A glutamate lies at the start of a Glu-Ser-His-Gln stretch of strand in the target, a DUF3427 domain-containing protein from Hymenobacter, offering a negative charge beside a run of polar side chains. The binder is a nanobody, numbered sequentially along its chain rather than by an antibody scheme. All structures and outcomes described here are computed predictions that no experiment has verified.

Target sequence: MKTLTVMYRPSRTYTSDSLIVNKLYSRRDLRELFAINDATINTGVFRPKGTNSVWLFVTEEKAADKIQYKDKLEGDILKWQGQLSGRTDKLIMSHATEHIELLVFYRHSKREYPSAAFRYLGRFEYESHQAGKPTSFLLVVNKE

Starting nanobody: EVQLVESGGGLVQAGGSLRLSCVASGITDFRDLNAWYRQPPGNERDWVATIVNGNIYYADSVKGRFTVSRDNAKNTLYLQMNSLEPEDTATYYCWDFTNNIWGQGTLVTVSS

Predicted structure:
Amino acid sequence: MKTLTVMYRPSRTYTSDSLIVNKLYSRRDLRELFAINDATINTGVFRPKGTNSVWLFVTEEKAADKIQYKDKLEGDILKWQGQLSGRTDKLIMSHATEHIELLVFYRHSKREYPSAAFRYLGRFEYESHQAGKPTSFLLVVNKE
Amino acid sequence: EVQLVESGGGLVQAGGSLRLSCVASGITDFRDLNAWYRQPPGNERDWVATIVNGNIYYADSVKGRFTVSRDNAKNTLYLQMNSLEPEDTATYYCWDFTNNIWGQGTLVTVSS
Repeated sequence: MKTLTVMYRPSRTYTSDSLIVNKLYSRRDLRELFAINDATINTGVFRPKGTNSVWLFVTEEKAADKIQYKDKLEGDILKWQGQLSGRTDKLIMSHATEHIELLVFYRHSKREYPSAAFRYLGRFEYESHQAGKPTSFLLVVNKE
Repeated sequence: EVQLVESGGGLVQAGGSLRLSCVASGITDFRDLNAWYRQPPGNERDWVATIVNGNIYYADSVKGRFTVSRDNAKNTLYLQMNSLEPEDTATYYCWDFTNNIWGQGTLVTVSS
């Protein structure tokens, strides 16, 4: 039996218009809110079809040396490693010129919040990267 | 060969000031992607401040007391630390994002 979702879908292309900063969202919550059936939402980088939004699902992670972090929010700065394949790297780097927003969903561990949820941090801007496999990014909170 | 060398650490009384330096060598483009971290004794390495593309960001615990600056002609990143507290005792590290390298650290001890 399929459940019909009766959720508001914005006519605008930016999903941030329907999200509340600091609210918790699981992937299930987001699927229901935006009527998403695409299984790629289960990856770290997801672009909801028909929108100008890219969702980054970030779980804090230390590097192999146990000293550095691969993925970590430090104040307004997100240190984040992209996909191993590099498939989305150009999208991240050029998001602003393409008029695409980057939205960050962040947690310290898979168990930090009920239902494997993330805290929605709002929009971020690409600042820089270091080439690699995966590419290492610095993204900064968009306060405007 | 790319190196970062921190200096300027030492023993200081609470309320005092220190200025740390991080000198980059072997880098022809010491750009706006550098940070200070610190590791208190027996604790994990904590973020202190970052300069990225001309903007400077500080950890809440140091805002108003610490100031980051850079001298591009000298390939040097600075951390001016004022109103030091015993909780600021740590080994301070410089980090360069572009080359993904760390300095070896400089110890700051703040006594009460």

The nanobody's framework meets the target's Lys62, Ile67, Gln68, Glu74, Gly75 and Lys79. CDR2 covers the target's Ile77 and Glu127, while CDR1 and CDR3 approach its Ser128 and Leu138. Each mutant is compared with the parent sequence, meaning the best design so far.

F97W changes the CDR3 phenylalanine that rests on the target's Ser128, His129, Gln130, Ser136 and Leu138. This variant is predicted to gain a great deal of affinity, and it becomes the parent sequence. Trp97 covers much the same patch, apart from Leu138, while the binder's Trp95 and Trp102 pick up the target's Gln68 and Ile67, respectively. The broader indole ring probably makes a better lid for these strands.

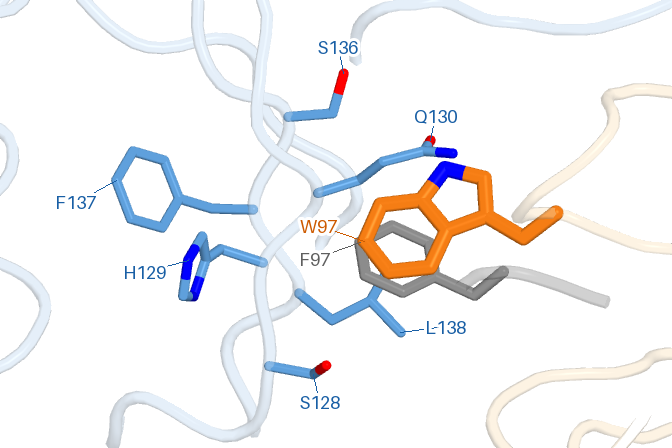
F97W beside the target's Ser128, His129, Gln130 and Ser136, with the old side chain gray, the new one orange and target residues blue. Only one of the repeated predictions is pictured each time, with dashes for its possible hydrogen bonds; the text follows the consensus of the predictions, so the two can differ.

G54D replaces a CDR2 glycine that has no steady contact with the target. Were the binder to take it on, the predicted result would be a loss of binding. Asp54 finds no partner either, so contacts do not explain the loss. The loop may need glycine's backbone freedom.

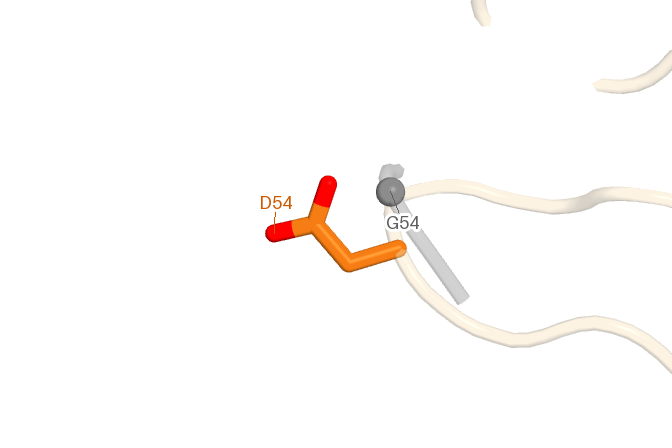
G54D, with no target residue near enough to be drawn.

Y57T+W95F+T98I alters a CDR2 tyrosine lying on the target's Ile77 and Val140, a CDR3 tryptophan on its Gln68, and a CDR3 threonine whose backbone hydrogen-bonds to its Gln130. With these mutations, engagement will likely be impaired. The modelled pose shifts: Thr57 sits on the target's Gly75 and Asp76, Phe95 and Ile98 only graze the surface, and the binder's Trp97 trades the target's Ser128 for Lys79. Uncovering the hydrophobic patch may contribute, but no single mutation can be blamed.

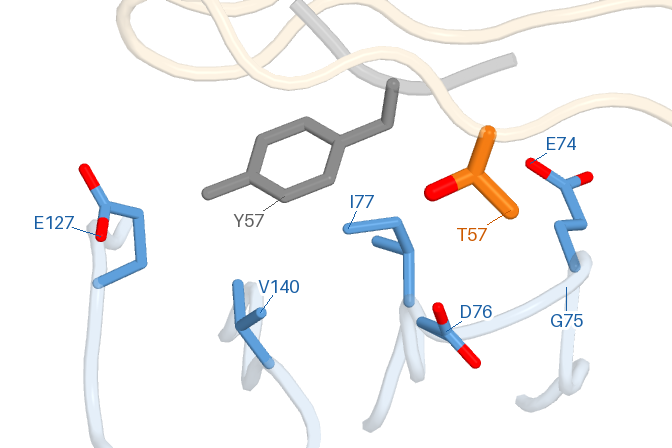
Y57T near the target's Gly75, Asp76, Ile77 and Val140.

L33F+N55Y+Y57I changes the CDR1 leucine on the target's Leu138, a CDR2 asparagine hydrogen-bonded to its Glu127, and again the tyrosine on its Ile77 and Val140. This mutant is expected to lose much of its affinity. No reliable binding pose emerges. Crowding from the added rings and loss of the ring at 57 are both plausible causes.

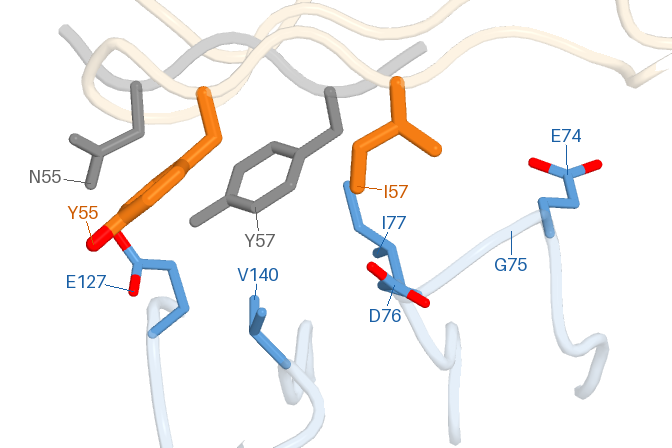
Y57I and N55Y near the target's Ile77, Glu127 and Val140.

W97M replaces the tryptophan spanning the target's Ser128, His129, Gln130 and Ser136. The predicted result is a large loss of binding, and the nanobody can no longer be placed with confidence. Methionine is hydrophobic too, so this single mutation suggests that the patch needs a broad, rigid face rather than just a greasy side chain.

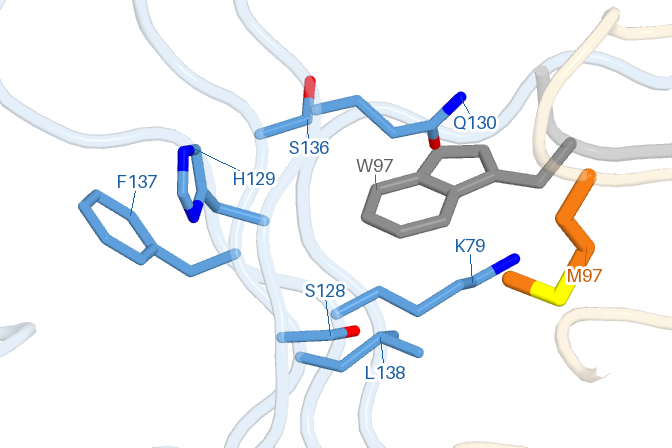
W97M by the target's Ser128, His129, Gln130 and Ser136.

L33I+Y57F reshapes the leucine on the target's Leu138 and removes the hydroxyl from the tyrosine on its Ile77 and Val140. If the binder takes on both, its engagement will likely be enhanced, and this becomes the parent sequence. Ile33 and Phe57 keep those partners, Phe57 also touches the target's Asp76, and the binder's Trp97 gains a hydrogen bond to the target's Ser128. Meanwhile, the binder's Asn53 lets go of the target's Glu127 backbone, and the contacts gained with F97W at Gln68 and Ile67 disappear. The nonpolar surfaces may fit more closely, though the two mutations cannot be separated.

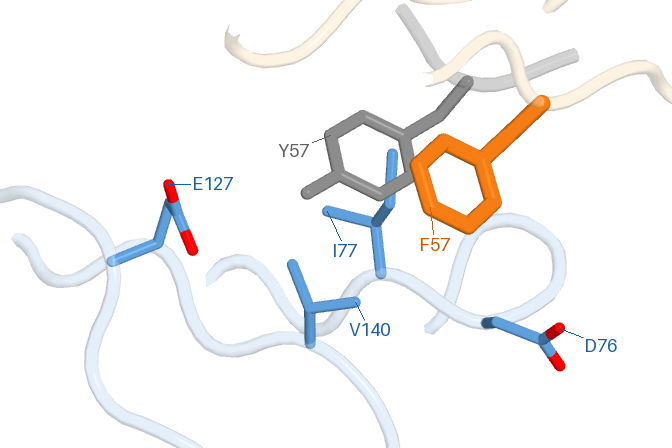
Y57F beside the target's Asp76, Ile77 and Val140.

V52I+N55R+I56L falls entirely within CDR2, where Val52 leans on the target's Glu127, and Asn55 and Ile56 have no steady partner in the current parent. The variant is predicted to gain affinity, and all three mutations are carried forward. Ile52 reaches the target's Ile77 as well as Glu127, Arg55 forms a salt bridge with Glu127, and Leu56 stays out of contact. Extra packing and a complementary charge are the likely reasons.

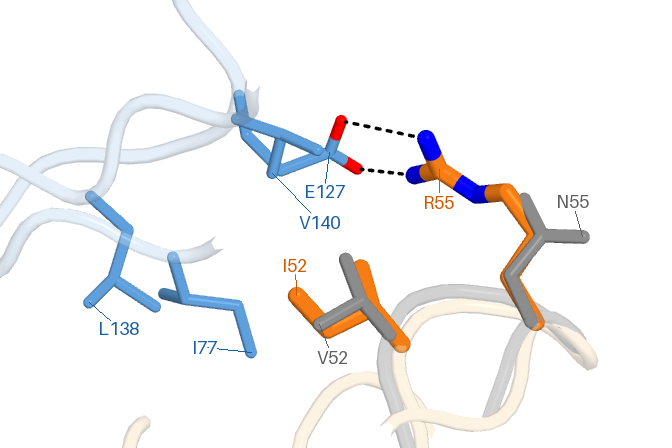
V52I and N55R with the target's Ile77 and Glu127.

I52P+N53S+N100L changes that isoleucine on the target's Ile77 and Glu127, the neighboring asparagine hydrogen-bonded to Glu127, and a CDR3 asparagine that brushes the target's Gln68 and Gln130. Were the binder to adopt these, the predicted loss of binding would be severe. No dependable pose is found. Proline may distort CDR2 and serine may fall short of the glutamate, but neither is tested alone.

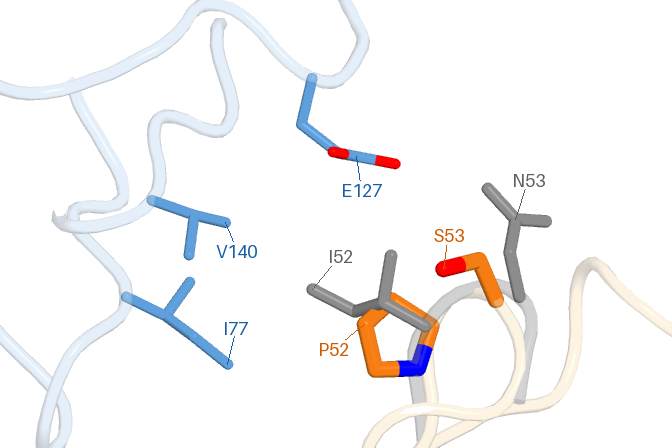
I52P and N53S, laid onto the earlier design's pose, near the target's Ile77 and Glu127.

I33V+N53K+N100T shortens the isoleucine on the target's Leu138 and replaces the same two asparagines, one bonded to its Glu127 and one skimming its Gln68 and Gln130. Engagement will likely be preserved at about the same level, and the parent sequence stays. Val33 still meets Leu138, Lys53 forms a salt bridge with Glu127, and Thr100 hydrogen-bonds to Gln130, but the binder's Trp97 stops packing against the target's Ser128. Gains and losses may cancel, and new polar contacts need not add affinity, since they replace bonds to water.

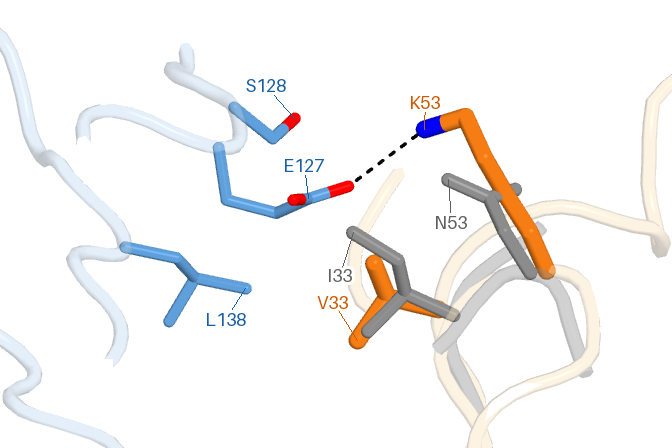
I33V and N53K beside the target's Glu127, Ser128 and Leu138.

R55K+W97T replaces the arginine paired with the target's Glu127 and the central tryptophan. In this parent, Trp97 covers the target's Ser128 to Gln130 and Ser136 to Leu138, hydrogen-bonding to Ser128 and, through its own backbone, to Gln130. The variant is predicted to lose affinity sharply and has no trustworthy pose. Lysine keeps the positive charge, so the missing ring is the stronger suspect, in line with W97M.

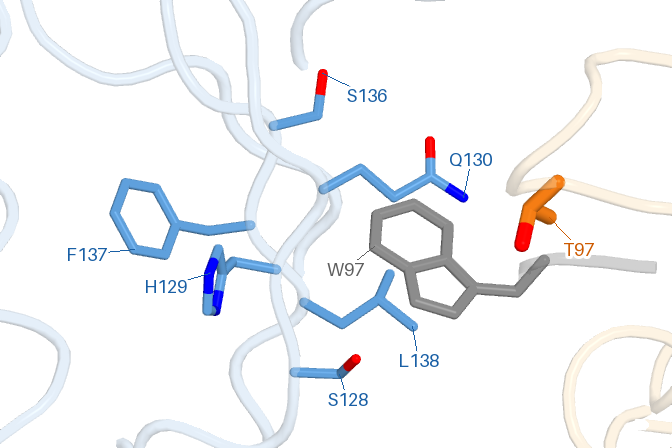
W97T, laid onto the earlier design's pose, by the target's Ser128, His129 and Gln130.

I33L+R55N+W97F restores starting residues in place of the isoleucine on the target's Leu138, the arginine on its Glu127 and the tryptophan across its strands. The predicted result is a large loss of binding. Leu33 keeps its partner, but Asn55 has none. Phe97 retains the backbone bond to the target's Gln130 while giving up its Ser136, its Phe137 and the hydrogen bond to its Ser128. A smaller ring without an NH group, together with the lost salt bridge, probably explains the drop.

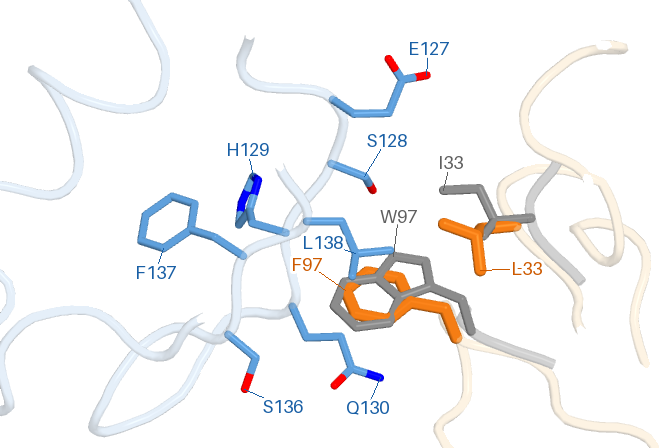
W97F and I33L with the target's Ser128, His129, Gln130 and Leu138.

W97G+N100H removes the side chain covering the target's strands and changes the asparagine that grazes its Gln68 and Gln130. Engagement will likely be badly impaired. The model settles on no convincing pose, presumably because glycine leaves the tryptophan's patch bare, although the histidine's part is unknown.

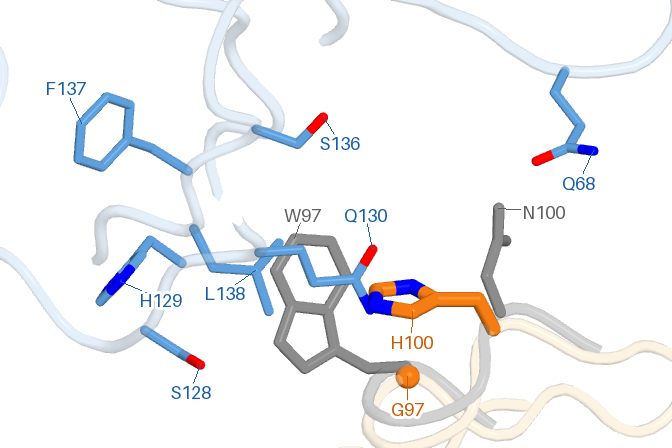
W97G and N100H, laid onto the earlier design's pose, near the target's Gln68, Ser128 and Gln130.

F57Q exchanges the CDR2 ring on the target's Asp76, Ile77 and Val140 for a polar amide. This mutant is expected to lose affinity. Gln57 still touches Asp76 and Ile77 and adds a hydrogen bond to the Asp76 backbone, but it misses Val140. The new bond apparently cannot repay the lost hydrophobic cover.

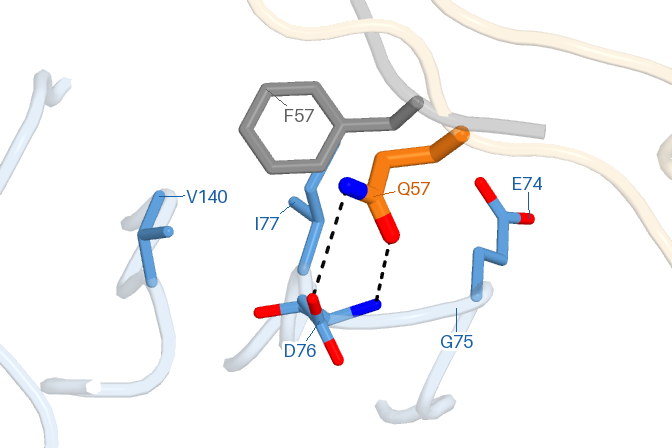
F57Q beside the target's Asp76, Ile77 and Val140.

R55L+N99S replaces the arginine paired with the target's Glu127 and a CDR3 asparagine without a steady partner. Were the binder to take these on, predicted binding would weaken. Neither Leu55 nor Ser99 holds on to the target, which points to the lost salt bridge, though an effect of serine on CDR3 remains possible.

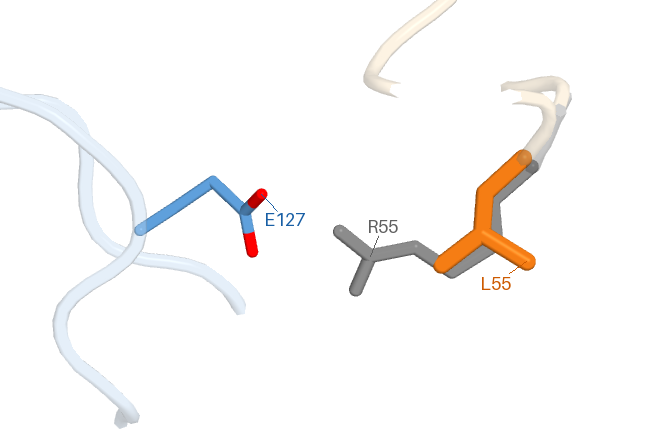
R55L near the target's Glu127.

I33Q+R55V+W97L changes the binder residues that hold the target's Leu138, its Glu127 and its Ser128 to Gln130 stretch. Engagement will likely be greatly impaired, and no credible pose remains. A nonpolar contact, a charge and the large ring are all replaced at once, so their shares cannot be told apart.

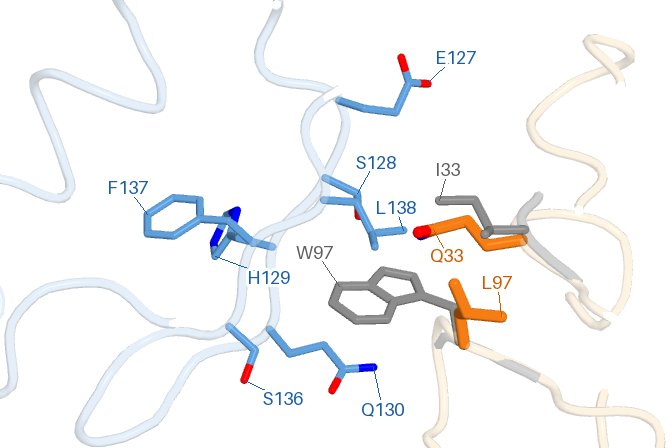
W97L and I33Q, laid onto the earlier design's pose, by the target's Ser128, Gln130 and Leu138.

The best design overall carries L33I+V52I+N55R+I56L+Y57F+F97W. It has a confidently modelled interface and is predicted to bind far better than the starting nanobody.

Final nanobody: EVQLVESGGGLVQAGGSLRLSCVASGITDFRDINAWYRQPPGNERDWVATIINGRLFYADSVKGRFTVSRDNAKNTLYLQMNSLEPEDTATYYCWDWTNNIWGQGTLVTVSS

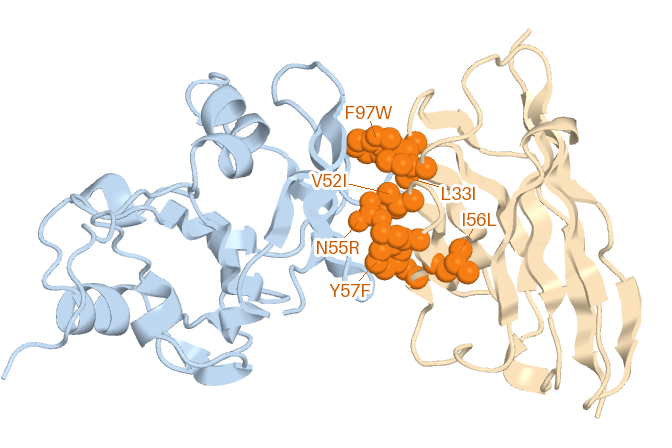
The final complex, with the target pale blue, the binder pale orange and side chains that differ from the start as orange spheres.

Above all, the predictions favor tryptophan at binder position 97, lying across the target's Ser128 to Gln130 and Ser136 to Leu138. They also favor an aromatic ring at 57 over the target's Ile77 and Val140, and compact aliphatic side chains at 33 and 52 against its Leu138 and Ile77, respectively. The target's Glu127 is best served by arginine at binder position 55, with asparagine or lysine at 53, although this evidence comes from combined mutations. The binder's Tyr37, Glu44, Arg45, Trp47, Thr50 and Trp102 supply further contacts but were never varied. The predictions argue against smaller side chains at 97, nonaromatic ones at 57, aspartate in place of Gly54, and giving up the positive charge at 55.